# Reading the interface between a minibinder and NusB

Our target is the N utilization substance protein B homolog (NusB) from Mycoplasmatota: MNNDSSSKISEKDKRILFLLNKYKARMHIINCIYQSELFNKNLSIQEILENCGENQLNANEIESLKIIEAKYDVFTRIAKKFISEDWEWNRILPLSRAIIIYGEYELLFNDPRVVINEMVNISKIYSPNNDYKFINKVLDLVSKNVIKKNTKDEKEN

Our starting design is a minibinder of 93 residues: NDSPSIKKIAPVLQFFLPQLSKYIEEKVKKKSYSTLKQSLIKIVKKFLRQVFKQGFSKKQLKLLAKKIKEFLRAMGFDIPADDLDIDKIIKDQ

Predicted structure:
């Protein structure tokens, strides 16, 4: 009775593995963005691959990072639009900024309720106090005011 | 007011959670899950004792335990508060 029989994994165990894999993929990408935000550098997939130089990122994660790199300034400008006037982007914790940017990316193709819930869960683990409430509000505004408009505009193309 | 404490424990979480994730994945794939919850509790307790020996405060350990429990809950493992009682863990060592 050993470890190579995945066909006997219960439905609960399949759920756990699914959640672990999703969490790991999201965190791999978010940590890359976090390092850029922490050091006030533009996200660079070339620099990431040179520094890792190894198998820490899979092909799907690399593809995601390429898209995020290409839209990085746009995602940052969108996030800044929905932050209170009394608050500055650079005063937000680097990890919370990374979660917002990644959340904007995932909102392009996933259900907003799922995306926001997962970003809130990650924030609750790593961020203090009520940052998850702030992240929830920003991503909710993005989903309602930006993603829907872009989808309509791109339909003609 | 947890911002300074989070900054101190975040590297600890970034080190520990991948190890815990890998352990869960291996045990689930090997169908060793019948004792997985108890094994997770033991692993977390041992880790918290090591962090305490490195000079982290009781408050920081409570926050660390809270964040580990939130991670485990997201993975479908509810750890009762009594199983990760920091006061008891510290007094045993």
């Amino acid at each position: 009775m050993n470890n190579d029989s995945s066909s006997k994994i219960s439905e609960k165990d399949k759920r756990i593995l699914f959640l672990l894999n999703k969490y790991k993929a999201r965190m791999h990408i978010i940590n890359c963005i976090y390092q850029s935000e922490l050091f006030n550098k533009n996200l660079s997939i070339q620099e990431i691959l040179e520094n890792c130089g190894e198998n820490q990122l899979n092909a799907n994660e690399i593809e995601s990072l390429k898209i995020i790199e290409a839209k990085y300034d746009v995602f940052t400008r969108i996030a800044k639009k929905f932050i209170s006037e009394d608050w500055e982007w650079n005063r937000i914790l680097p990890l919370s900024r990374a979660i917002i940017i990644y959340g904007e990316y995932e909102l392009l193709f996933n259900d907003p309720r799922v995306v926001i819930n997962e970003m809130v869960n990650i924030s609750k683990i790593y961020s203090p106090n009520n940052d998850y409430k702030f992240i929830n509000k920003v991503l909710d505004l993005v989903s309602k005011n930006v993603i829907k408009k872009n989808t309509k505009d791109e339909k003609e193309n | 007011n947890d911002s300074p404490s989070i900054k101190k424990i975040a590297p600890v979480l970034q080190f520990f959670l991948p190890q815990l994730s890998k352990y869960i994945e291996e045990k689930v794939k090997k169908k060793s899950y019948s004792t997985l919850k108890q094994s997770l509790i033991k692993i977390v307790k041992k880790f918290l004792r090591q962090v305490f020996k490195q000079g982290f405060s009781k408050k920081q350990l409570k926050l660390l335990a809270k964040k580990i429990k939130e991670f485990l809950r997201a993975m479908g493992f509810d750890i009762p508060a009594d199983d990760l009682d920091i006061d008891k863990i510290i007094k045993d060592q």

Picture the site as two neighboring patches. On one, a target helix displays Ile16, Leu17, Leu19, Leu20 and Tyr23, flanked by the charged Asp13 and Lys24. On the other, the target's Lys124, Ile125 and Tyr126 end a helix and lead into a loop of Ser127, Pro128 and Asn129, with Leu93 and Leu95 nearby.

Every structure and every verdict on binding here is computed rather than measured. We compare each candidate with the parent, meaning the best design so far, and mutations are always in the binder.

## 1. Asp2→Glu and Ser3→Leu

We begin at the tip of the binder's first helix, where Asp2 grazes the target's Pro128 and Asn129, and Ser3 just reaches that proline. With Asp2→Glu and Ser3→Leu in place, predicted binding rises sharply.

Glu2 rests against both loop residues and hydrogen-bonds with the target's Asn129, with backbone atoms on each side taking part. Leu3 meets the target's Leu93 and Pro128. Longer reach and added nonpolar surface probably secure this end of the helix, though we cannot divide the credit. Both mutations go into the new parent.

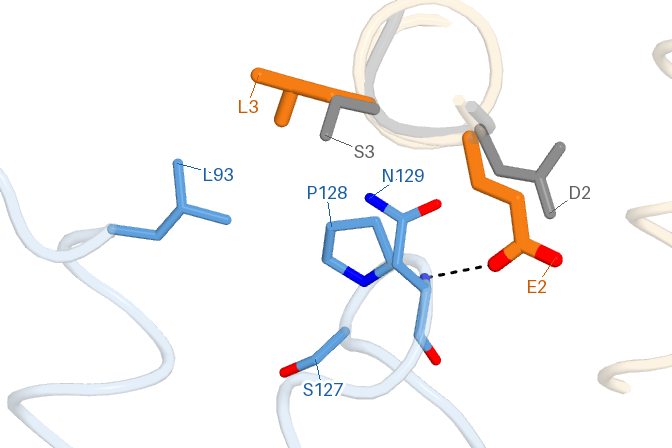
Asp2→Glu and Ser3→Leu, with old side chains in gray, new ones in orange, and the target's Leu93, Ser127, Pro128 and Asn129 in blue. Each close-up shows one of several predicted models, with close polar atoms joined by dashes; the text follows the consensus of the predictions, so the two can differ.

## 2. Tyr33→Ser

Tyr33, in a binder loop, lies against the target's Lys12 and Ile16. We look at Tyr33→Ser, and the predicted call is much weaker binding.

Serine finds a hydrogen bond to the target's Asp13, but the ring's contacts are gone, and the binder's Ile6 leaves the target's Ser127. A small polar group seems a poor exchange for a broad aromatic surface. We keep the parent.

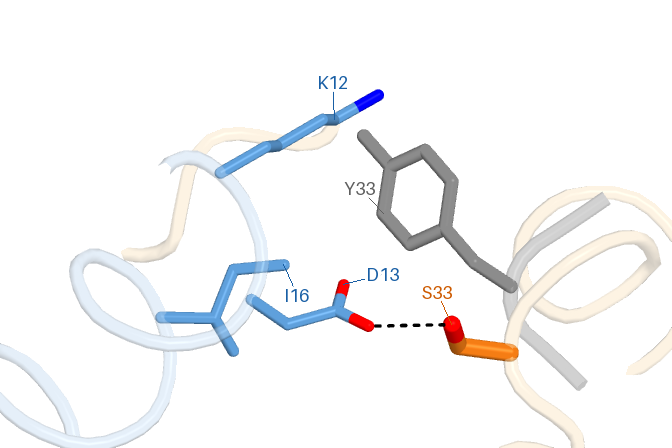
Tyr33→Ser beside the target's Lys12, Asp13 and Ile16.

## 3. Leu17→Asn

The binder's Leu17, in the first helix, leans on the target's Tyr126. In silico, Leu17→Asn should lower affinity for the target substantially.

Asparagine hydrogen-bonds to that tyrosine, while the binder's Glu2 loses its contact with the target's Pro128 and a backbone hydrogen bond to Asn129. The new bond probably cannot repay the loss of nonpolar contact with the ring. The parent stands.

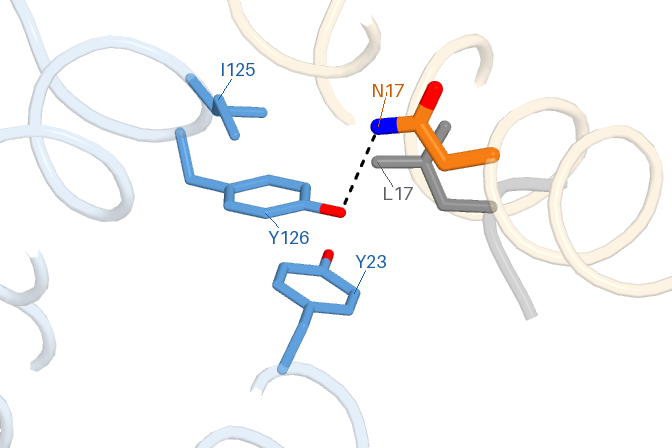
Leu17→Asn with the target's Tyr23, Ile125 and Tyr126.

## 4. Phe71→Met

From the binder's third helix, Phe71 spans both patches, touching the target's Tyr23 and Ile125. With Phe71→Met in place, predicted binding falls steeply.

The modelled complex is too uncertain for us to read new contacts. Methionine is also hydrophobic, so my inference is that the flat, rigid shape of the ring matters. Phe71 stays.

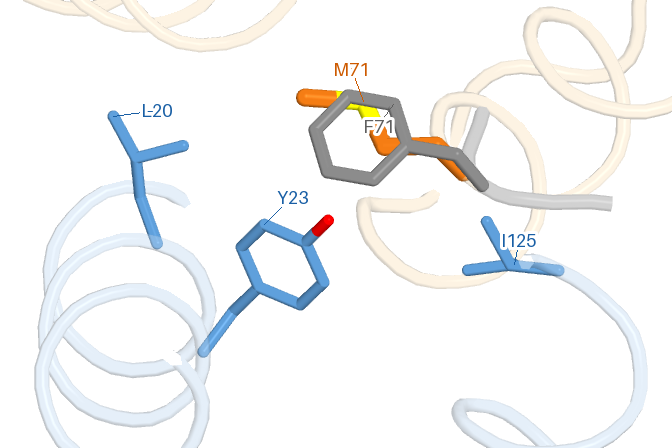
Phe71→Met near the target's Leu20, Tyr23 and Ile125.

## 5. Glu2→Met and Phe77→Trp

Glu2 holds the target's Pro128 and Asn129, while Phe77, in a binder loop, sits against the target's Ile16. We try Glu2→Met with Phe77→Trp, and the prediction is greatly reduced binding.

No reliable placement emerges. Methionine lacks glutamate's polar end, and tryptophan may be too bulky for its spot, but either change could be responsible. We carry neither forward.

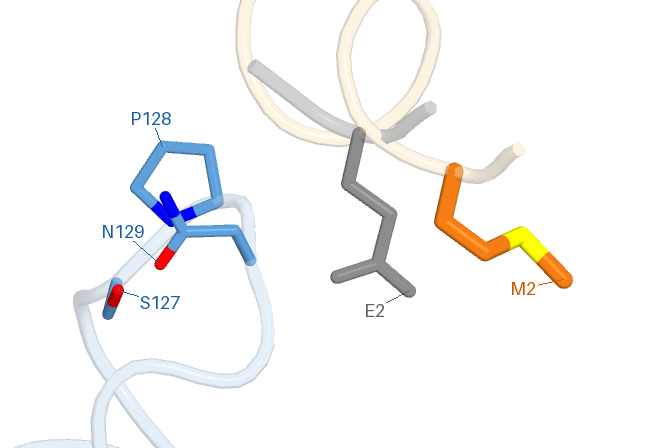
Glu2→Met beside the target's Ser127, Pro128 and Asn129.

## 6. Lys31→Ile and Arg73→Ile

The binder's loop residue Lys31 only brushes the target's Ile9, and Arg73, in its third helix, has no consistent partner. In silico, Lys31→Ile with Arg73→Ile should lower affinity considerably.

Neither isoleucine settles on the target, and the binder's Glu2 loses its contact with the target's Pro128 and its hydrogen bonds to Asn129. The local contacts do not explain so large an effect. The parent is unchanged.

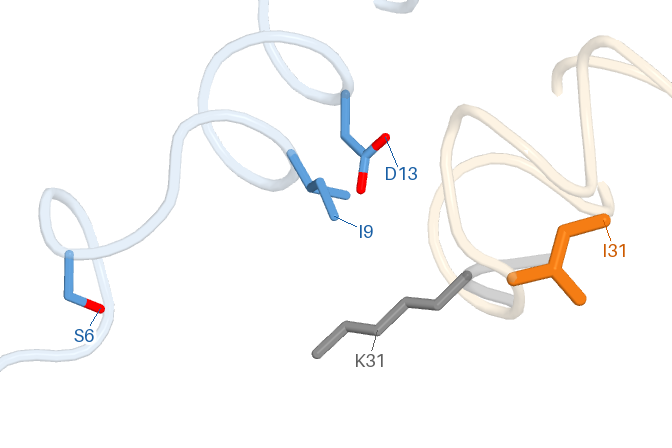
Lys31→Ile with the target's Ser6, Ile9 and Asp13.

## 7. Val28→Asn

Late in the binder's first helix, Val28 nestles among the target's Asp13, Ile16 and Leu17. With Val28→Asn in place, computed binding drops a long way.

We get no trustworthy view of the new contacts. Plausibly, an amide pays to shed its water in this largely nonpolar spot and gets little back. We retain valine.

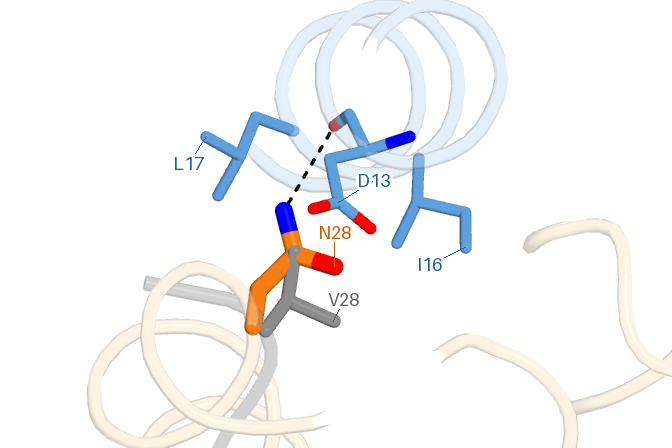
Val28→Asn near the target's Asp13, Ile16 and Leu17.

## 8. Ser21→Val and Met75→Asn

Ser21, in the binder's first helix, skims the target's Leu20. Met75, in the third, covers the target's Leu19, Leu20 and Tyr23. For Ser21→Val with Met75→Asn, the predicted call is a large loss of binding.

Val21 engages the target's Leu20, Tyr23 and Lys24, but Asn75 keeps only Leu20. I suspect that a short polar residue on the hydrophobic patch outweighs whatever valine adds, although this pair cannot establish that. Both mutations are dropped.

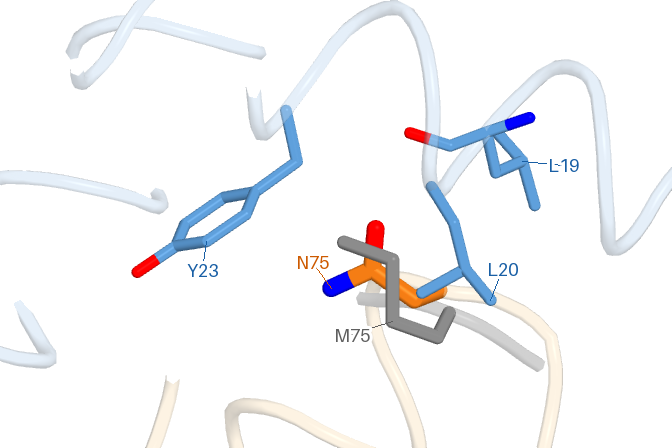
Met75→Asn facing the target's Leu19, Leu20 and Tyr23.

## 9. Tyr33→Ser and Met75→Leu

Recall that Tyr33 touches the target's Lys12 and Ile16, and Met75 the target's Leu19, Leu20 and Tyr23. In silico, Tyr33→Ser with Met75→Leu should weaken affinity greatly.

Ser33 again bonds to the target's Asp13, Leu75 keeps the leucines but misses the tyrosine, and the binder's Glu2 loses much of its hold on the target loop. Tyr33→Ser was very costly alone, so it could account for this result. We stay with the parent.

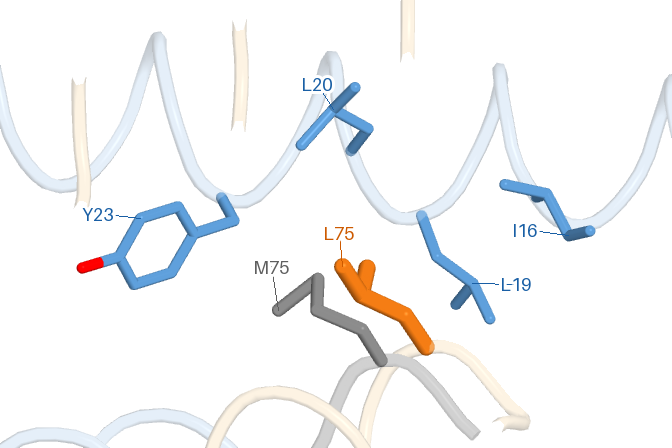
Met75→Leu with the target's Ile16, Leu19, Leu20 and Tyr23.

## 10. Leu17→Ser

We return to the binder's Leu17 and its contact with the target's Tyr126. With Leu17→Ser in place, modelled binding falls sharply.

The placement is too doubtful to interpret. As with asparagine, the likely cost is lost hydrophobic surface, whether that surface serves the interface or the binder's own fold. Leucine remains.

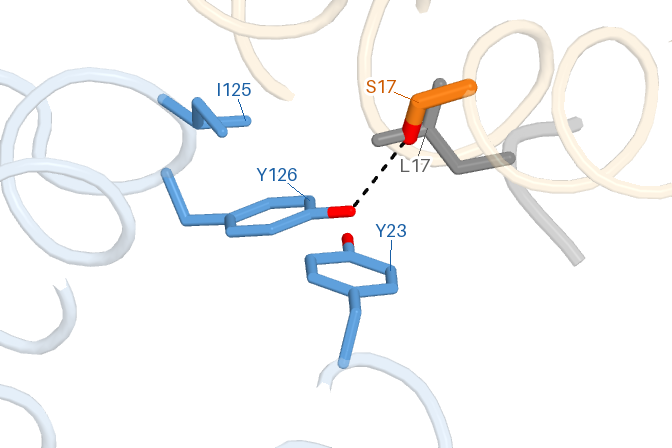
Leu17→Ser near the target's Tyr23, Ile125 and Tyr126.

## 11. Lys67→Met

Lys67, in the binder's third helix, hydrogen-bonds to the backbone of the target's Lys124 and Ser127 and lies along Ile125. We look at Lys67→Met, and the prediction is far weaker binding.

Methionine touches the target's Pro128 instead, and the binder's Glu2 lets go of the target's Asn129. Lysine's ammonium group suits the free carbonyls at the end of a helix, and methionine probably fails because it offers them no hydrogen bond. The parent holds.

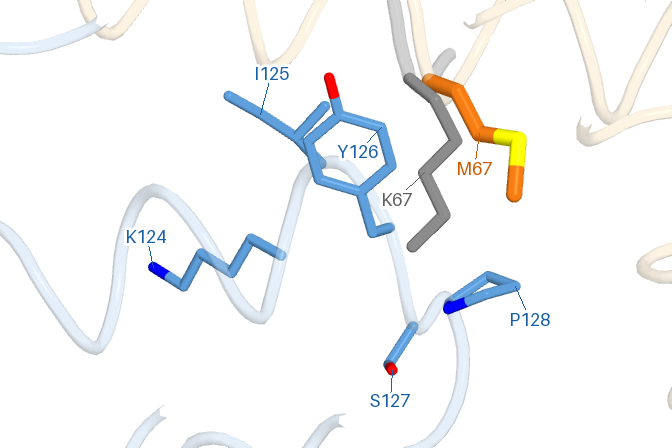
Lys67→Met alongside target residues Lys124 through Pro128.

## 12. Ala10→Val

Ala10 sits in the binder's first helix, without a lasting contact to the target. In silico, Ala10→Val should raise affinity for the target.

Valine lightly touches the target's Leu95 and Tyr126, and the binder's Ile6 now reaches that tyrosine too. A little extra nonpolar bulk may fill a gap and help seat the neighboring turn. Val10 joins Glu2 and Leu3 in the new parent.

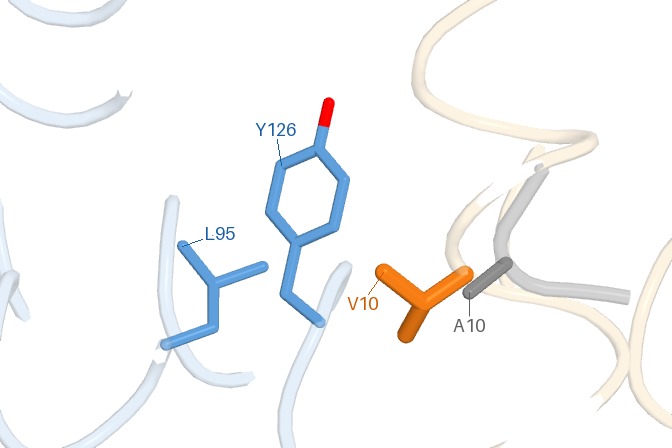
Ala10→Val beside the target's Leu95 and Tyr126.

## 13. Leu17→Gln

In this parent, the binder's Leu17 makes only glancing contact with the target's Tyr23, Ile125 and Tyr126. With Leu17→Gln in place, predicted binding falls heavily.

There is no dependable structure to inspect. Glutamine is longer than asparagine or serine and also fails, which suggests that polarity is the shared problem. We keep leucine, light as its contacts look.

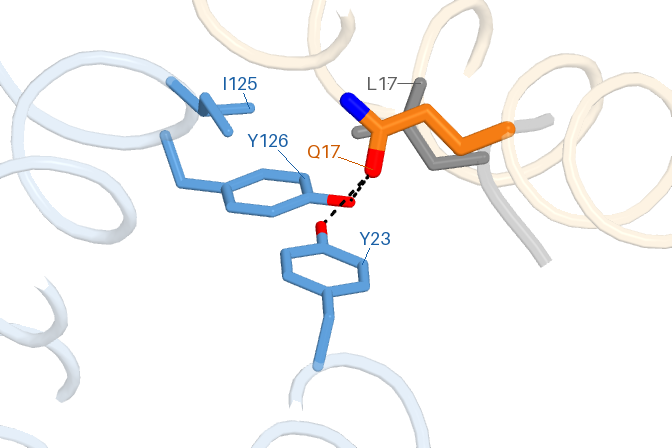
Leu17→Gln with the target's Tyr23, Ile125 and Tyr126.

## 14. Ile6→Gln and Lys67→Met

Ile6, in the binder's first helix, lies across the target's Tyr126, Ser127 and Pro128. Lys67 still bonds to the target backbone and touches its Ile125. For Ile6→Gln with Lys67→Met, the predicted call is reduced binding.

Gln6 keeps only the target's Pro128, and Met67 only its Ile125. The binder's Asn1 and Glu2 lose their hydrogen bonds to the target's Asn129. Meanwhile, the binder's Leu63 and Glu70 pick up the target's Pro128 and Ile125, respectively, which may cushion the loss. The drop is milder than for Lys67→Met alone, but the parent differs, so we cannot credit glutamine. Neither mutation is kept.

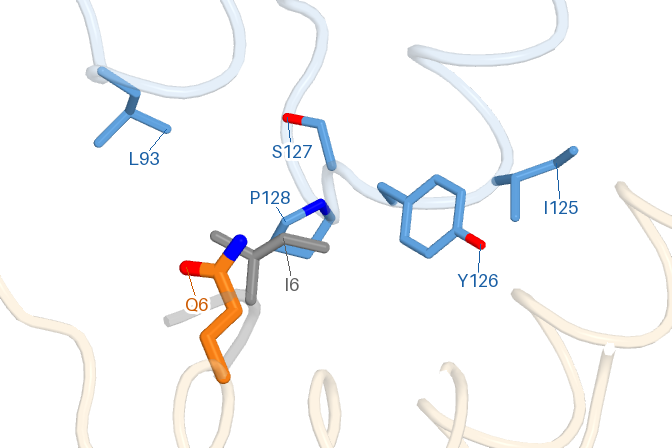
Ile6→Gln among the target's Leu93 and Ile125 through Pro128.

## 15. Lys29→Ala

Lys29, near the end of the binder's first helix, rests on the target's Leu17. In silico, Lys29→Ala should lower affinity for the target.

Alanine only grazes the target's Ser6, Ile9 and Asp13. The binder's Glu25 gains contact with the target's Leu20, and the binder's Arg73 no longer sits near the like-charged Lys124 of the target, yet these shifts apparently do not compensate. Lysine's long hydrocarbon stem probably provides useful packing, and Lys29 stays.

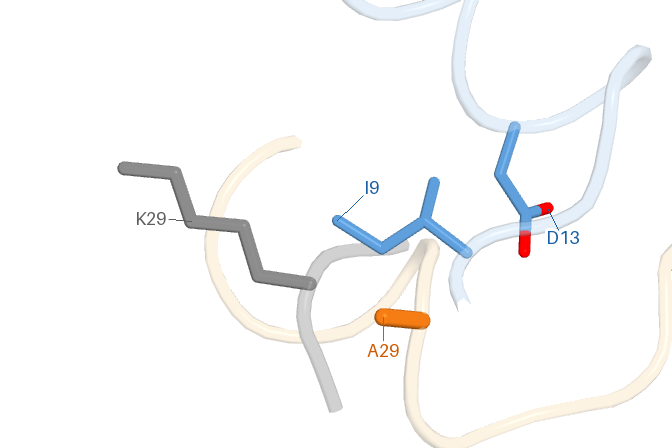
Lys29→Ala near the target's Ile9 and Asp13, with the old binder overlaid on the new pose.

## 16. Met75→Leu

Now Met75→Leu comes alone, replacing the side chain that covers the target's Leu19, Leu20 and Tyr23. With it in place, predicted binding stays about level.

Leu75 holds both target leucines and gives up the tyrosine, so nonpolar cover of those leucines seems sufficient. This also points to Tyr33→Ser as the trouble in candidate 9, albeit on an earlier parent. With no clear gain, we keep methionine.

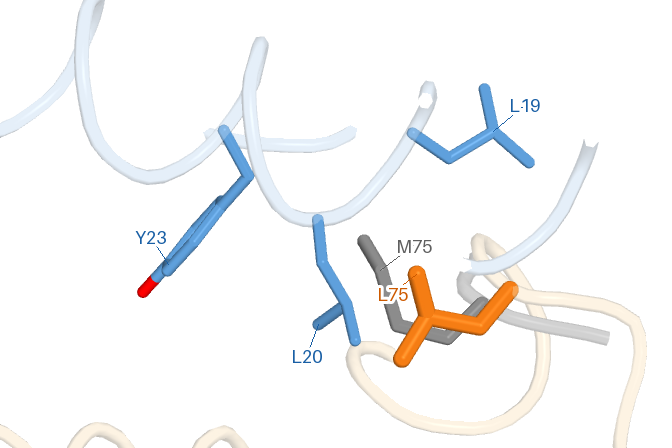
Met75→Leu facing the target's Leu19, Leu20 and Tyr23.

## 17. Ile6→Gln and Gln54→Glu

Ile6 contacts the target's Tyr126, Ser127 and Pro128, whereas Gln54, in the binder's second helix, has no regular target partner. We look at Ile6→Gln with Gln54→Glu, and the prediction is much weaker binding.

Neither new residue engages the target consistently. The binder's Gln14 gains the target's Tyr126, but the binder's Asn1 and Glu2 lose contacts with the target loop. Losing isoleucine's packing is the likelier cause, though we cannot exclude the added charge. The parent stands.

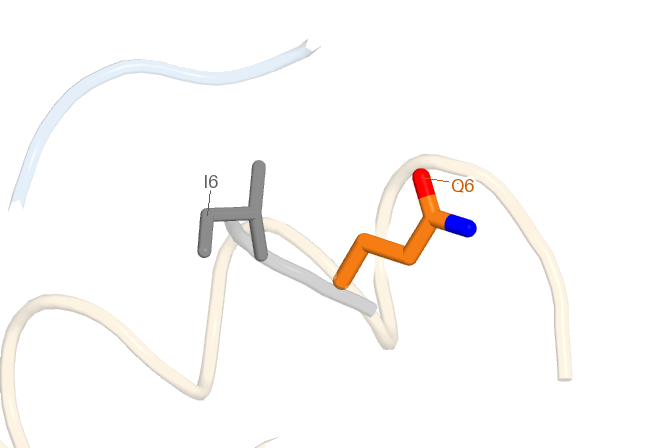
Ile6→Gln, with the old binder overlaid on the new pose and no target residue near enough to draw.

## What this target wants from a binder

The best design is candidate 12, carrying Asp2→Glu, Ser3→Leu and Ala10→Val: NELPSIKKIVPVLQFFLPQLSKYIEEKVKKKSYSTLKQSLIKIVKKFLRQVFKQGFSKKQLKLLAKKIKEFLRAMGFDIPADDLDIDKIIKDQ

It is predicted to bind far better than the starting design, and its interface is modelled with confidence.

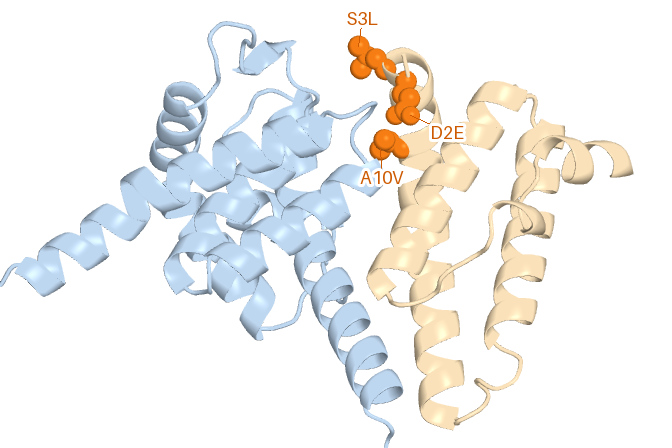
The final complex, with the target in pale blue, the binder in pale orange, and side chains that differ from the start as orange spheres.

Around the target's Tyr126 and the following loop, the predictions favor a closely fitted first helix. That means Glu2 for hydrogen bonds together with Leu3 for packing, followed by nonpolar Ile6, Val10 and Leu17 on the binder. From the third helix, they favor a lysine at position 67 that can bond to the target backbone, and an aromatic ring at 71 that bridges the patches.

Along the target's hydrophobic helix, they favor nonpolar cover from the binder's Val28, the stem of Lys29 and the ring of Tyr33, with either methionine or leucine at 75. The binder's Leu13, Ile24 and Phe77 also line the interface, though none is tested alone.

The predictions argue against trading these packing residues for smaller or more polar ones, even when a new hydrogen bond appears. Nor do they reward hydrophobicity everywhere, as methionine at 67 and the paired isoleucines at 31 and 73 show. And check the whole interface after each mutation, because many candidates with weaker predicted binding also loosen the binder's hold on the target's Asn129.